The target is a ketosteroid isomerase-like enzyme from Cyanophyceae.

Target sequence: MNPDEAAIRQVLNRWAEATREGRQDDVLAHHQDDLVIFDVLSPLRYTSAAQYRASWESWQPDARGAVLFALQDLAVEAGADVGYAFGLLQCGGTLPDGQMFSDMVRITFGLRKRDGRWKVAHQHVSRPIDRG

Starting nanobody, numbered sequentially along the chain: QVQLVESGGGLVQAGGSLRLSCGASGTTGNIILRGWYRQASGKQRELVASIDIGGSPDYADSVKGRFTISRDNAKNTVYLQMNSLKPEDTAVYYCKAAKLIGYATVDYWGQGTQVTVSS

Backbone model:
Amino acid sequence: MNPDEAAIRQVLNRWAEATREGRQDDVLAHHQDDLVIFDVLSPLRYTSAAQYRASWESWQPDARGAVLFALQDLAVEAGADVGYAFGLLQCGGTLPDGQMFSDMVRITFGLRKRDGRWKVAHQHVSRPIDRG
Amino acid sequence: QVQLVESGGGLVQAGGSLRLSCGASGTTGNIILRGWYRQASGKQRELVASIDIGGSPDYADSVKGRFTISRDNAKNTVYLQMNSLKPEDTAVYYCKAAKLIGYATVDYWGQGTQVTVSS
Repeated sequence: MNPDEAAIRQVLNRWAEATREGRQDDVLAHHQDDLVIFDVLSPLRYTSAAQYRASWESWQPDARGAVLFALQDLAVEAGADVGYAFGLLQCGGTLPDGQMFSDMVRITFGLRKRDGRWKVAHQHVSRPIDRG
Repeated sequence: QVQLVESGGGLVQAGGSLRLSCGASGTTGNIILRGWYRQASGKQRELVASIDIGGSPDYADSVKGRFTISRDNAKNTVYLQMNSLKPEDTAVYYCKAAKLIGYATVDYWGQGTQVTVSS
């Protein structure tokens, strides 16, 4: 594995781990301040890490206990200072009544290397349209 | 938790009409009412009508042209207008919603409302 691909995988795995473990101050540690995020809910886009982070303040968790948040089938392409990655994200948790749930979504990242460090510059999470 | 309550069921003569309503209450953030299913005695639950996130409806072949689904997102309510009812429409009708928790969806079902169509 080339060093840039390994570094990108580490950045993304740390993001997933921080999210899974509820370490909120670490989740965006390797995201650019001026990134663009397309998420599954409104707004249409976030244009900064600060805007995205602030959106977490309005979230009301309905789940308890252990969280599922794992990248799967991650493909990485690394150039000298620009890269991208994509794969599946297993997500889920446990409802207050003890029922477990999980789902699978699509995720794509754009990354830039600056000062020897890879950071997420773009993040896109999507779901297929549910026919019912 | 989310609670779905159906209303509008009952006994009606063949050829008649009913309008079902389903309202969502409780922790309804990020919830969307998705559709109606029915279960006749001794049969599996089957889709009757659904409405996607963008508002596009879809219908089982057996109800096309007779049933109309609609949704009012501001009221967290979904409706099923049932016209030209037939005895084979007799069933318990359930509404379905999905709630987004993180990136995952969780399905919720109502308790059901009985529709009985007499000949």

All structures and binding effects described here come from computational prediction rather than measurement.

## Mutant 1: G102->D

Binder G102, in CDR3, grazes target W59. Replacing it with aspartate is predicted to be deleterious, and the starting design remains the reference. The mutant cannot be placed reliably on the target, so there are no new contacts to read. A carboxylate may be costly to shield from water here, or the loop may need glycine's flexibility.

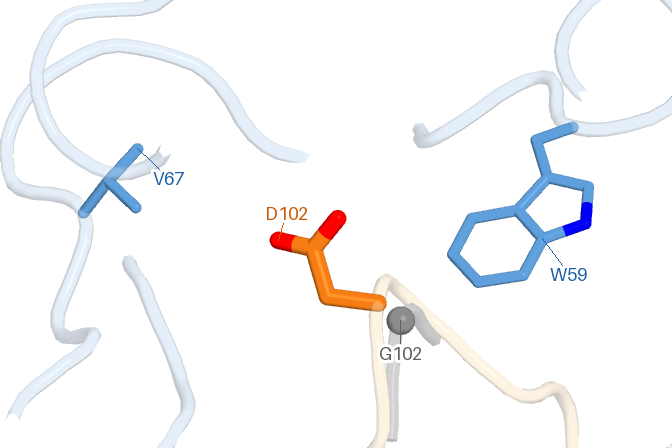
G102->D, with the old residue in gray, the new one in orange, and target W59 and V67 in blue. The close-ups each come from a single predicted structure, whose polar contacts are dashed; the text counts only contacts that most of the models share.

## Mutant 2: L33->R

In CDR1, binder L33 makes no consistent contact with the target. With arginine, predicted affinity increases, and this mutant becomes the reference.

R33 lightly contacts the target's C-terminal D130, R131 and G132. Binder Y37 gains a hydrogen bond to the G132 backbone, while binder R34 loses one to the D130 backbone. A long, positive side chain probably suits a tail that carries both D130 and the terminal carboxylate.

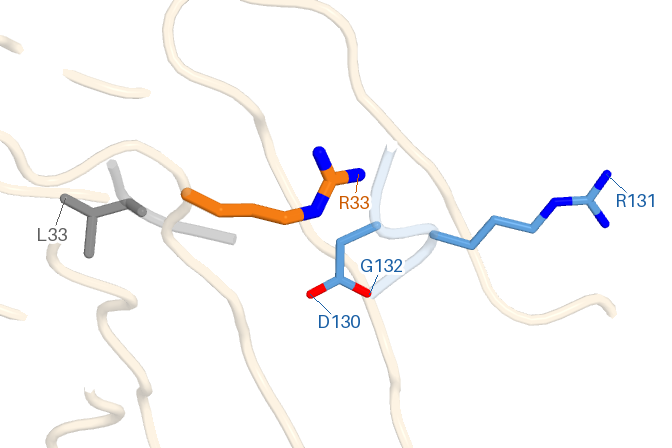
L33->R beside target D130, R131 and G132.

## Mutant 3: I32->L/L100->Q/G102->R

Binder I32 brushes target L41, binder L100 rests against target V40, L41 and R127, and binder G102 just reaches target W59. Together these substitutions are predicted to be strongly deleterious, and none is kept. No dependable complex emerges. Glutamine could weaken a hydrophobic contact and arginine could crowd the loop, but the three effects cannot be separated.

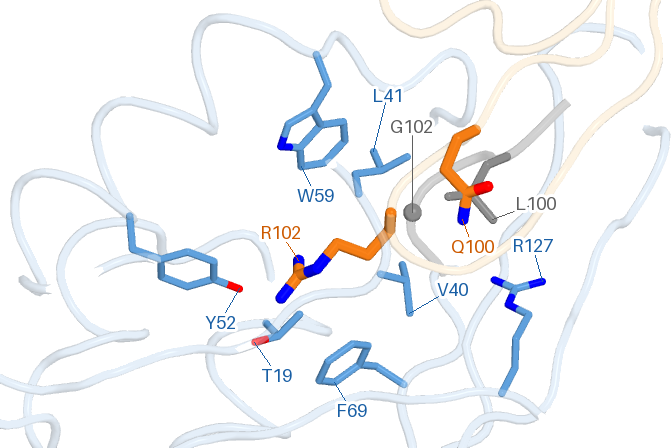
L100->Q and G102->R among target residues including V40, L41, W59 and R127.

## Mutant 4: G102->K

Lysine alone now replaces the binder glycine next to target W59. Predicted affinity decreases sharply, so the reference stands. The binding mode is again uncertain. Since both charges fare poorly at this position, the problem may be side-chain bulk or lost backbone freedom more than the sign of the charge.

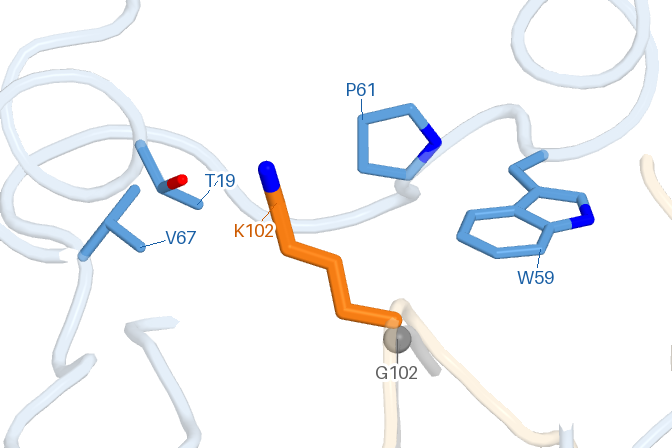
G102->K with target T19, W59, P61 and V67.

## Mutant 5: Y103->K

Binder Y103 in CDR3 hydrogen-bonds to target D39 in a pocket lined by V40, F69, L89, C91, V105 and V125, and its backbone bonds to target R127. Lysine is predicted to be neutral, and the reference keeps tyrosine.

K103 forms a salt bridge with target D39 and a hydrogen bond with Y52, retaining the backbone bond and much of the packing. Binder G102 also gains a main-chain bond to target W59. Lysine's aliphatic stem and charged tip plausibly compensate for the lost ring.

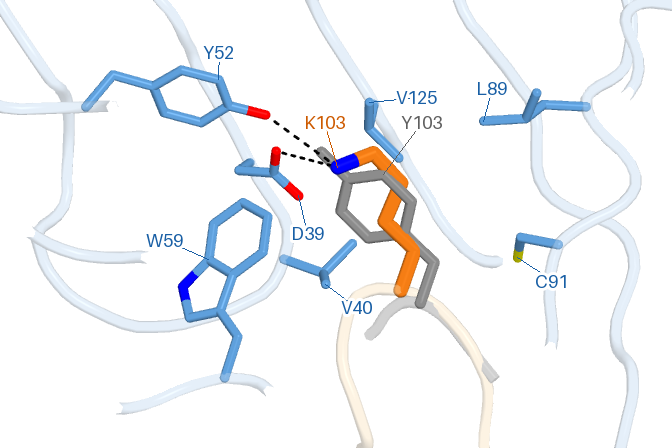
Y103->K amid target residues including D39, Y52, L89 and V125.

## Mutant 6: V106->Y/Y108->I

Further along CDR3, binder V106 lies against target F101, and binder Y108 skims target L95. The pair of substitutions brings a large decrease in predicted affinity and is dropped. No trustworthy placement is found. Tyrosine may be too bulky beside F101, although losing the ring at 108 could also disturb the loop's support.

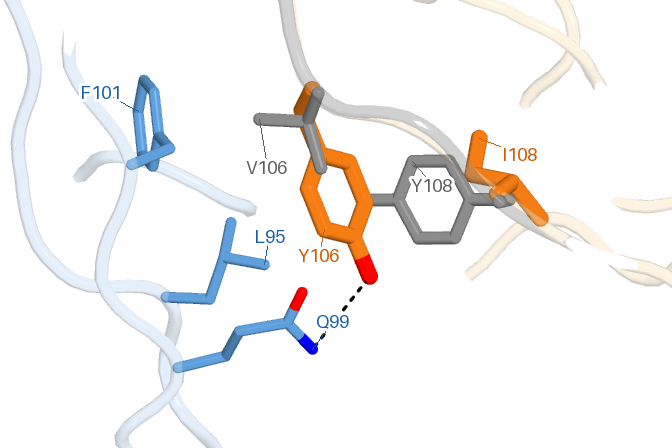
V106->Y/Y108->I near target L95, Q99 and F101.

## Mutant 7: G102->D

Aspartate replaces binder G102, still in light contact with target W59, this time in the R33 background. The change is predicted to be deleterious and is not retained. D102 makes only glancing contact with W59. Binder Y103 gains a hydrogen bond to target Y52, but binder Y37 loses its bond to target G132. The added charge appears to find no partner.

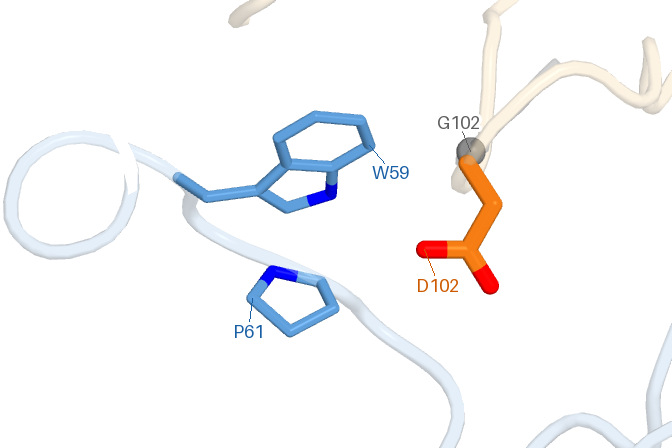
G102->D alongside target W59 and P61.

## Mutant 8: G29->R

Binder G29 in CDR1 has no persistent partner on the target. Arginine leaves predicted affinity essentially unchanged, and the reference stays. R29 does form a salt bridge with target D62 and a hydrogen bond to the backbone of target S58. These may only repay the cost of desolvating and ordering a flexible side chain.

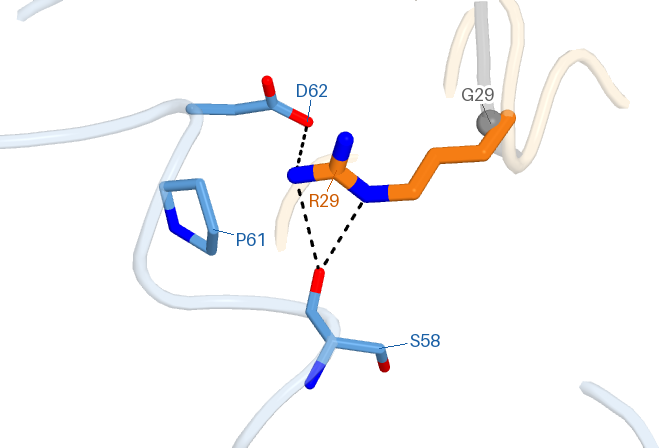
G29->R with target S58, P61 and D62.

## Mutant 9: T105->A

Binder T105 in CDR3 hydrogen-bonds to target D103 through both its backbone and its hydroxyl. Alanine is predicted to be beneficial and joins R33 in the new reference. Only the backbone bond remains, so the contacts do not explain the gain. Perhaps the hydroxyl is as well satisfied by water, and a smaller residue fits more easily.

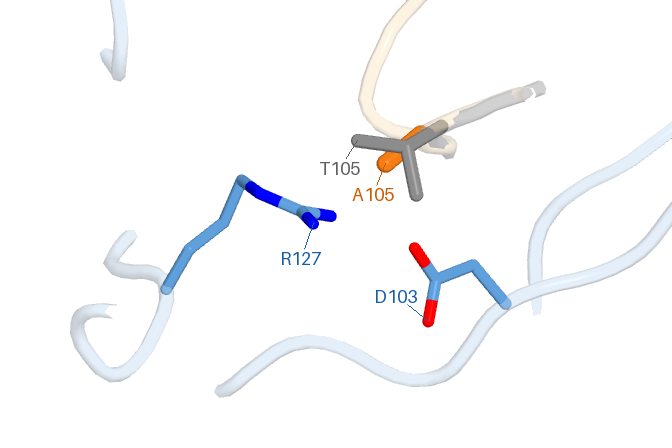
T105->A next to target D103 and R127.

## Mutant 10: G102->D

In the A105 reference, binder G102 no longer touches the target consistently. Predicted affinity decreases with aspartate, so glycine stays. D102 reaches the edge of target W59, probably too little contact to pay for an unpaired charge or a stiffer loop.

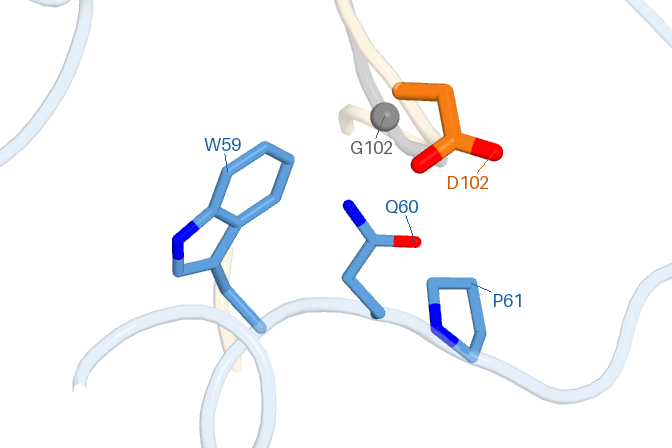
G102->D near target W59, Q60 and P61.

## Mutant 11: G29->R

Arginine again replaces binder G29, which still lacks a regular target contact. The substitution is predicted to be neutral and is not carried forward. This time R29 only brushes target Q60, suggesting that its earlier salt bridge is easily given up.

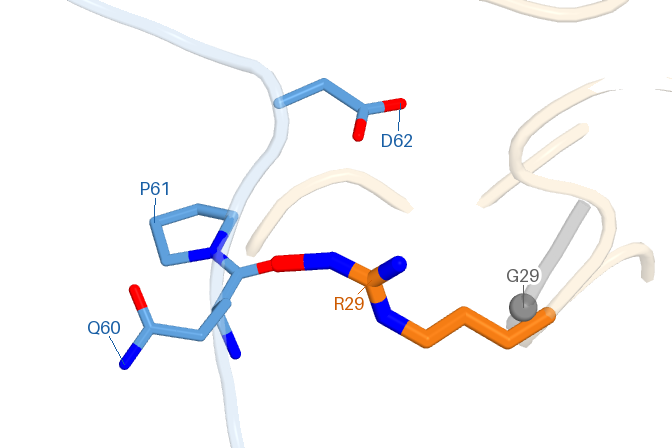
G29->R beside target Q60, P61 and D62.

## Mutant 12: G29->R/G102->D

Both binder glycines, neither in stable contact with the target, change at once. Predicted affinity decreases steeply, and the reference holds. R29 grazes target P61 and D102 grazes target W59. These slight contacts do not explain why the pair fares worse than aspartate alone.

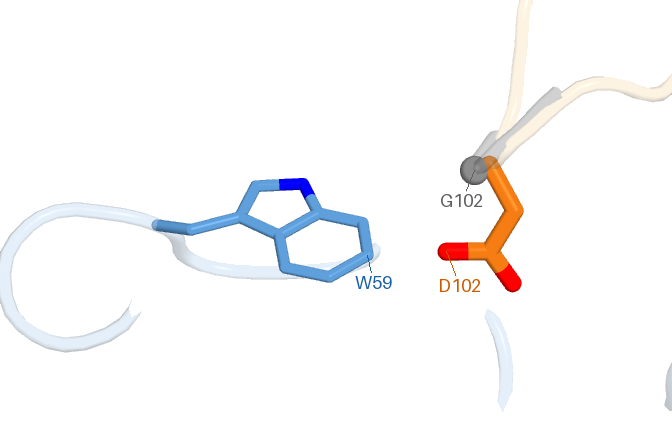
The G102->D substitution of this pair, with target W59.

## Mutant 13: D58->Y/G102->D/Y103->K

Binder D58 in CDR2 lightly touches target R131, binder G102 has no regular partner, and binder Y103 fills the hydrophobic pocket while bonding to target D39. Predicted affinity increases, and all three substitutions enter the reference.

Y58 now lies against target R131, and binder R33 closes in on the tail, gaining a salt bridge to target D130. K103 pairs with target D39 while contacting V40, L89, V105 and V125. D102 settles against target W59, though close to the like charge of D39.

On their own, D102 was unfavorable and K103 neutral. The lysine may offset the neighboring acid, or Y58 may contribute enough to cover its cost; no mutant distinguishes these readings.

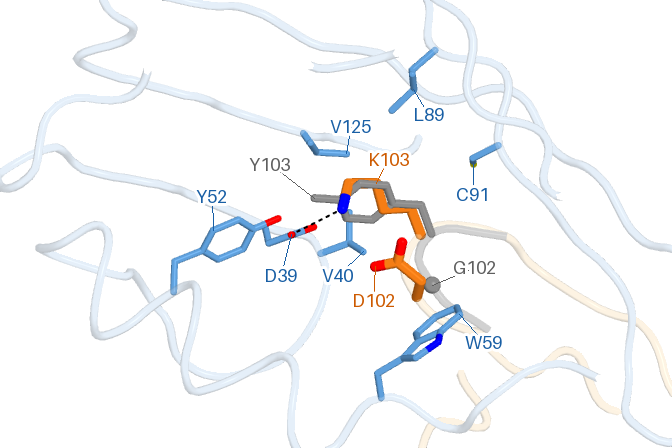
Y103->K and G102->D among target residues including D39, V40, W59 and L89.

## Mutant 14: R33->Y

Binder R33 now runs along target D130, R131 and G132, with a salt bridge to D130 and hydrogen bonds to the D130 and G132 backbones. Tyrosine is predicted to be strongly deleterious, so arginine stays. The mutant has no well-defined docking position. A phenol presumably cannot replace the charge and multiple hydrogen-bond donors of the guanidinium group.

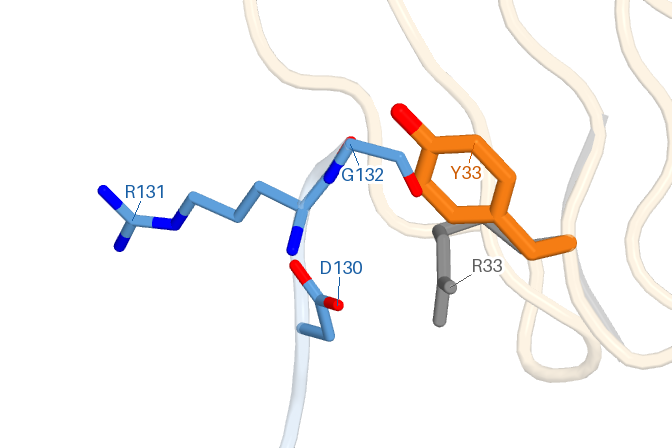
R33->Y laid onto the earlier design's pose, with target D130, R131 and G132.

## Mutant 15: Y58->E/K96->S/A105->D

Binder Y58 leans on target R131, binder K96 bonds to the backbone of target G132, and the backbone of binder A105 bonds to target D103. Changing all three greatly decreases predicted affinity, and the reference is unaltered. Without a reliable complex, the cause is open. Aspartate at 105 would face the negative D103, while the other substitutions remove side chains that hold the tail.

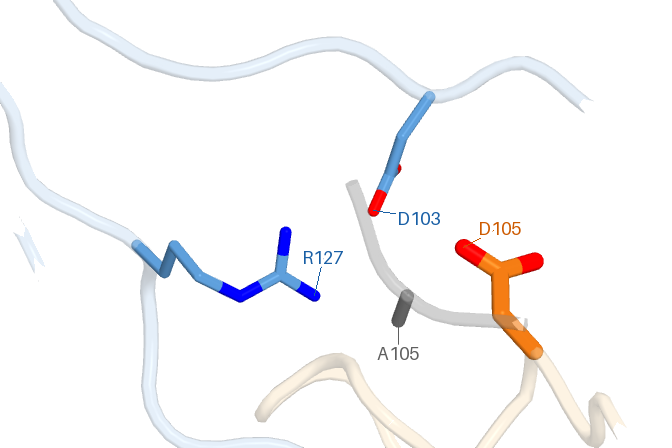
A105->D superimposed on the earlier design's pose, with target D103 and R127.

## Mutant 16: R33->D/A104->N/A105->Y

Binder R33 grips the target's tail, binder A104 nestles against target C91 and F101, and binder A105 makes its backbone bond to target D103. This combination is predicted to be highly deleterious and is discarded. Its placement is unresolved. Charge reversal near target D130 and crowding at either alanine are all plausible contributors.

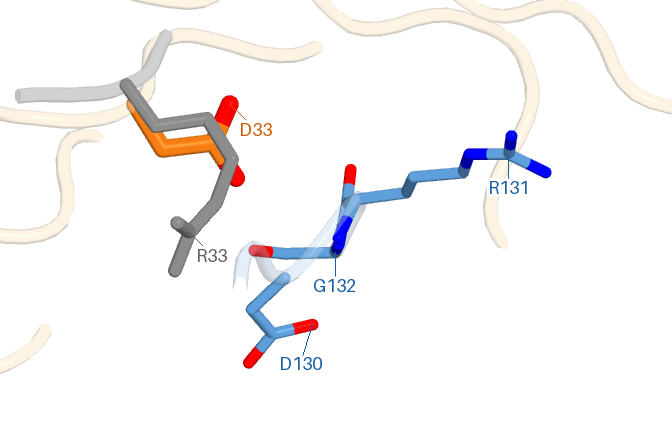
R33->D overlaid on the earlier design's pose, with target D130, R131 and G132.

## Mutant 17: L100->F

Binder L100 in CDR3 sits against target V40, L41 and R127. With phenylalanine, predicted affinity decreases markedly, and leucine is retained. The nanobody shifts, leaving F100 in marginal contact with target F101. Binder D102 moves away from target W59 and D39, and binder K103 loses target V40. The site seems to require leucine's shape as well as its hydrophobicity.

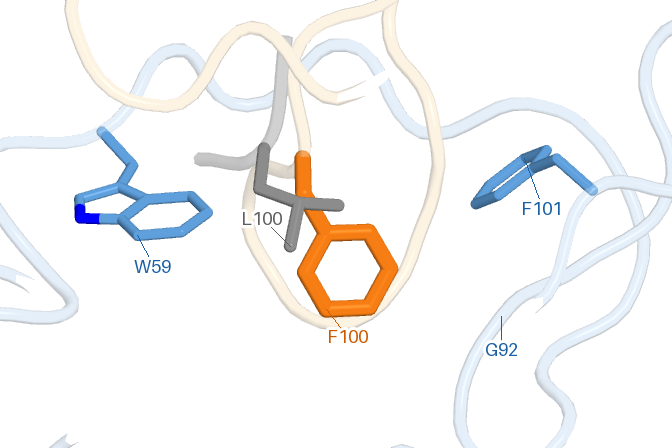
L100->F with the old binder laid onto the new pose, showing target W59, G92 and F101.

## Mutant 18: G29->R/A98->K

Neither binder G29 in CDR1 nor A98 in CDR3 contacts the target consistently. The double substitution is predicted to be beneficial and becomes the reference.

R29 forms a salt bridge with target D62, and K98 lightly touches target D130 and G132. Meanwhile, binder R33 loses its salt bridge to D130, and both it and binder K96 lose their bonds to the G132 backbone. Extra positive charge may suit these acidic surroundings. R29 alone was neutral in earlier backgrounds, but K98 is never tested alone, so the gain belongs to the pair.

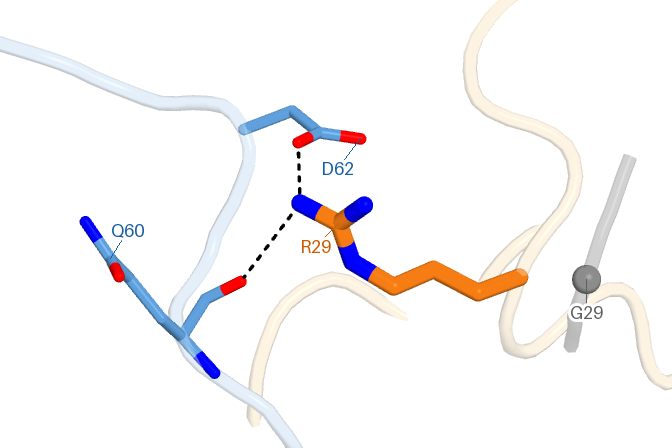
G29->R with target Q60 and D62.

## What the predictions favor

Mutant 18 is the best design overall. It carries G29->R/L33->R/D58->Y/A98->K/G102->D/Y103->K/T105->A, with a confidently modelled interface and far higher predicted affinity than the start.

Final sequence: QVQLVESGGGLVQAGGSLRLSCGASGTTRNIIRRGWYRQASGKQRELVASIDIGGSPYYADSVKGRFTISRDNAKNTVYLQMNSLKPEDTAVYYCKAKKLIDKAAVDYWGQGTQVTVSS

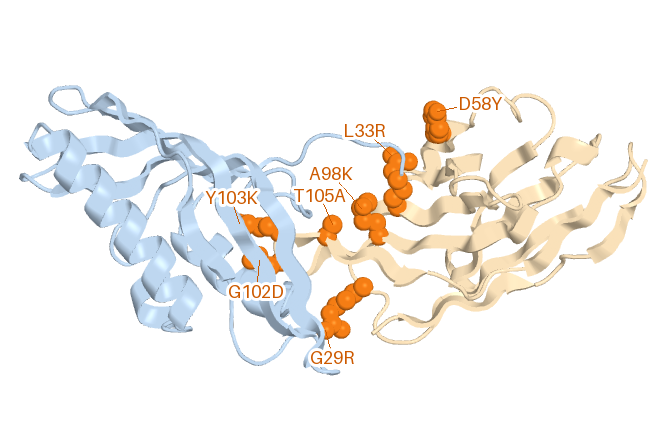
The final complex, with the target pale blue, the binder pale orange, and side chains that differ from the start as orange spheres.

The predictions favor an interface built around CDR3. Binder position 103 takes a long side chain, lysine or tyrosine, that crosses the hydrophobic pocket and offers a polar tip to target D39. Leucine suits position 100, against target V40, L41 and R127. Binder I101, A104 and V106 provide a nonpolar surface for target F101, while alanine at 105 suffices for the backbone bond to target D103.

The target's C-terminal tail provides a second anchor. Arginine is favored at binder position 33, with Y37, L47, S50 and Y58 also holding the tail. Elsewhere, binder T27, R29 and K99 meet target D62, though the gain involving R29 appears only together with K98.

The predictions argue against aromatic replacements at binder positions 33 and 100, and against a charged residue introduced alone at 102; aspartate is accepted there only alongside Y58 and K103. Added bulk at 104 to 106 and acids facing target D103 or D130 also look unfavorable, although that evidence comes only from combined substitutions.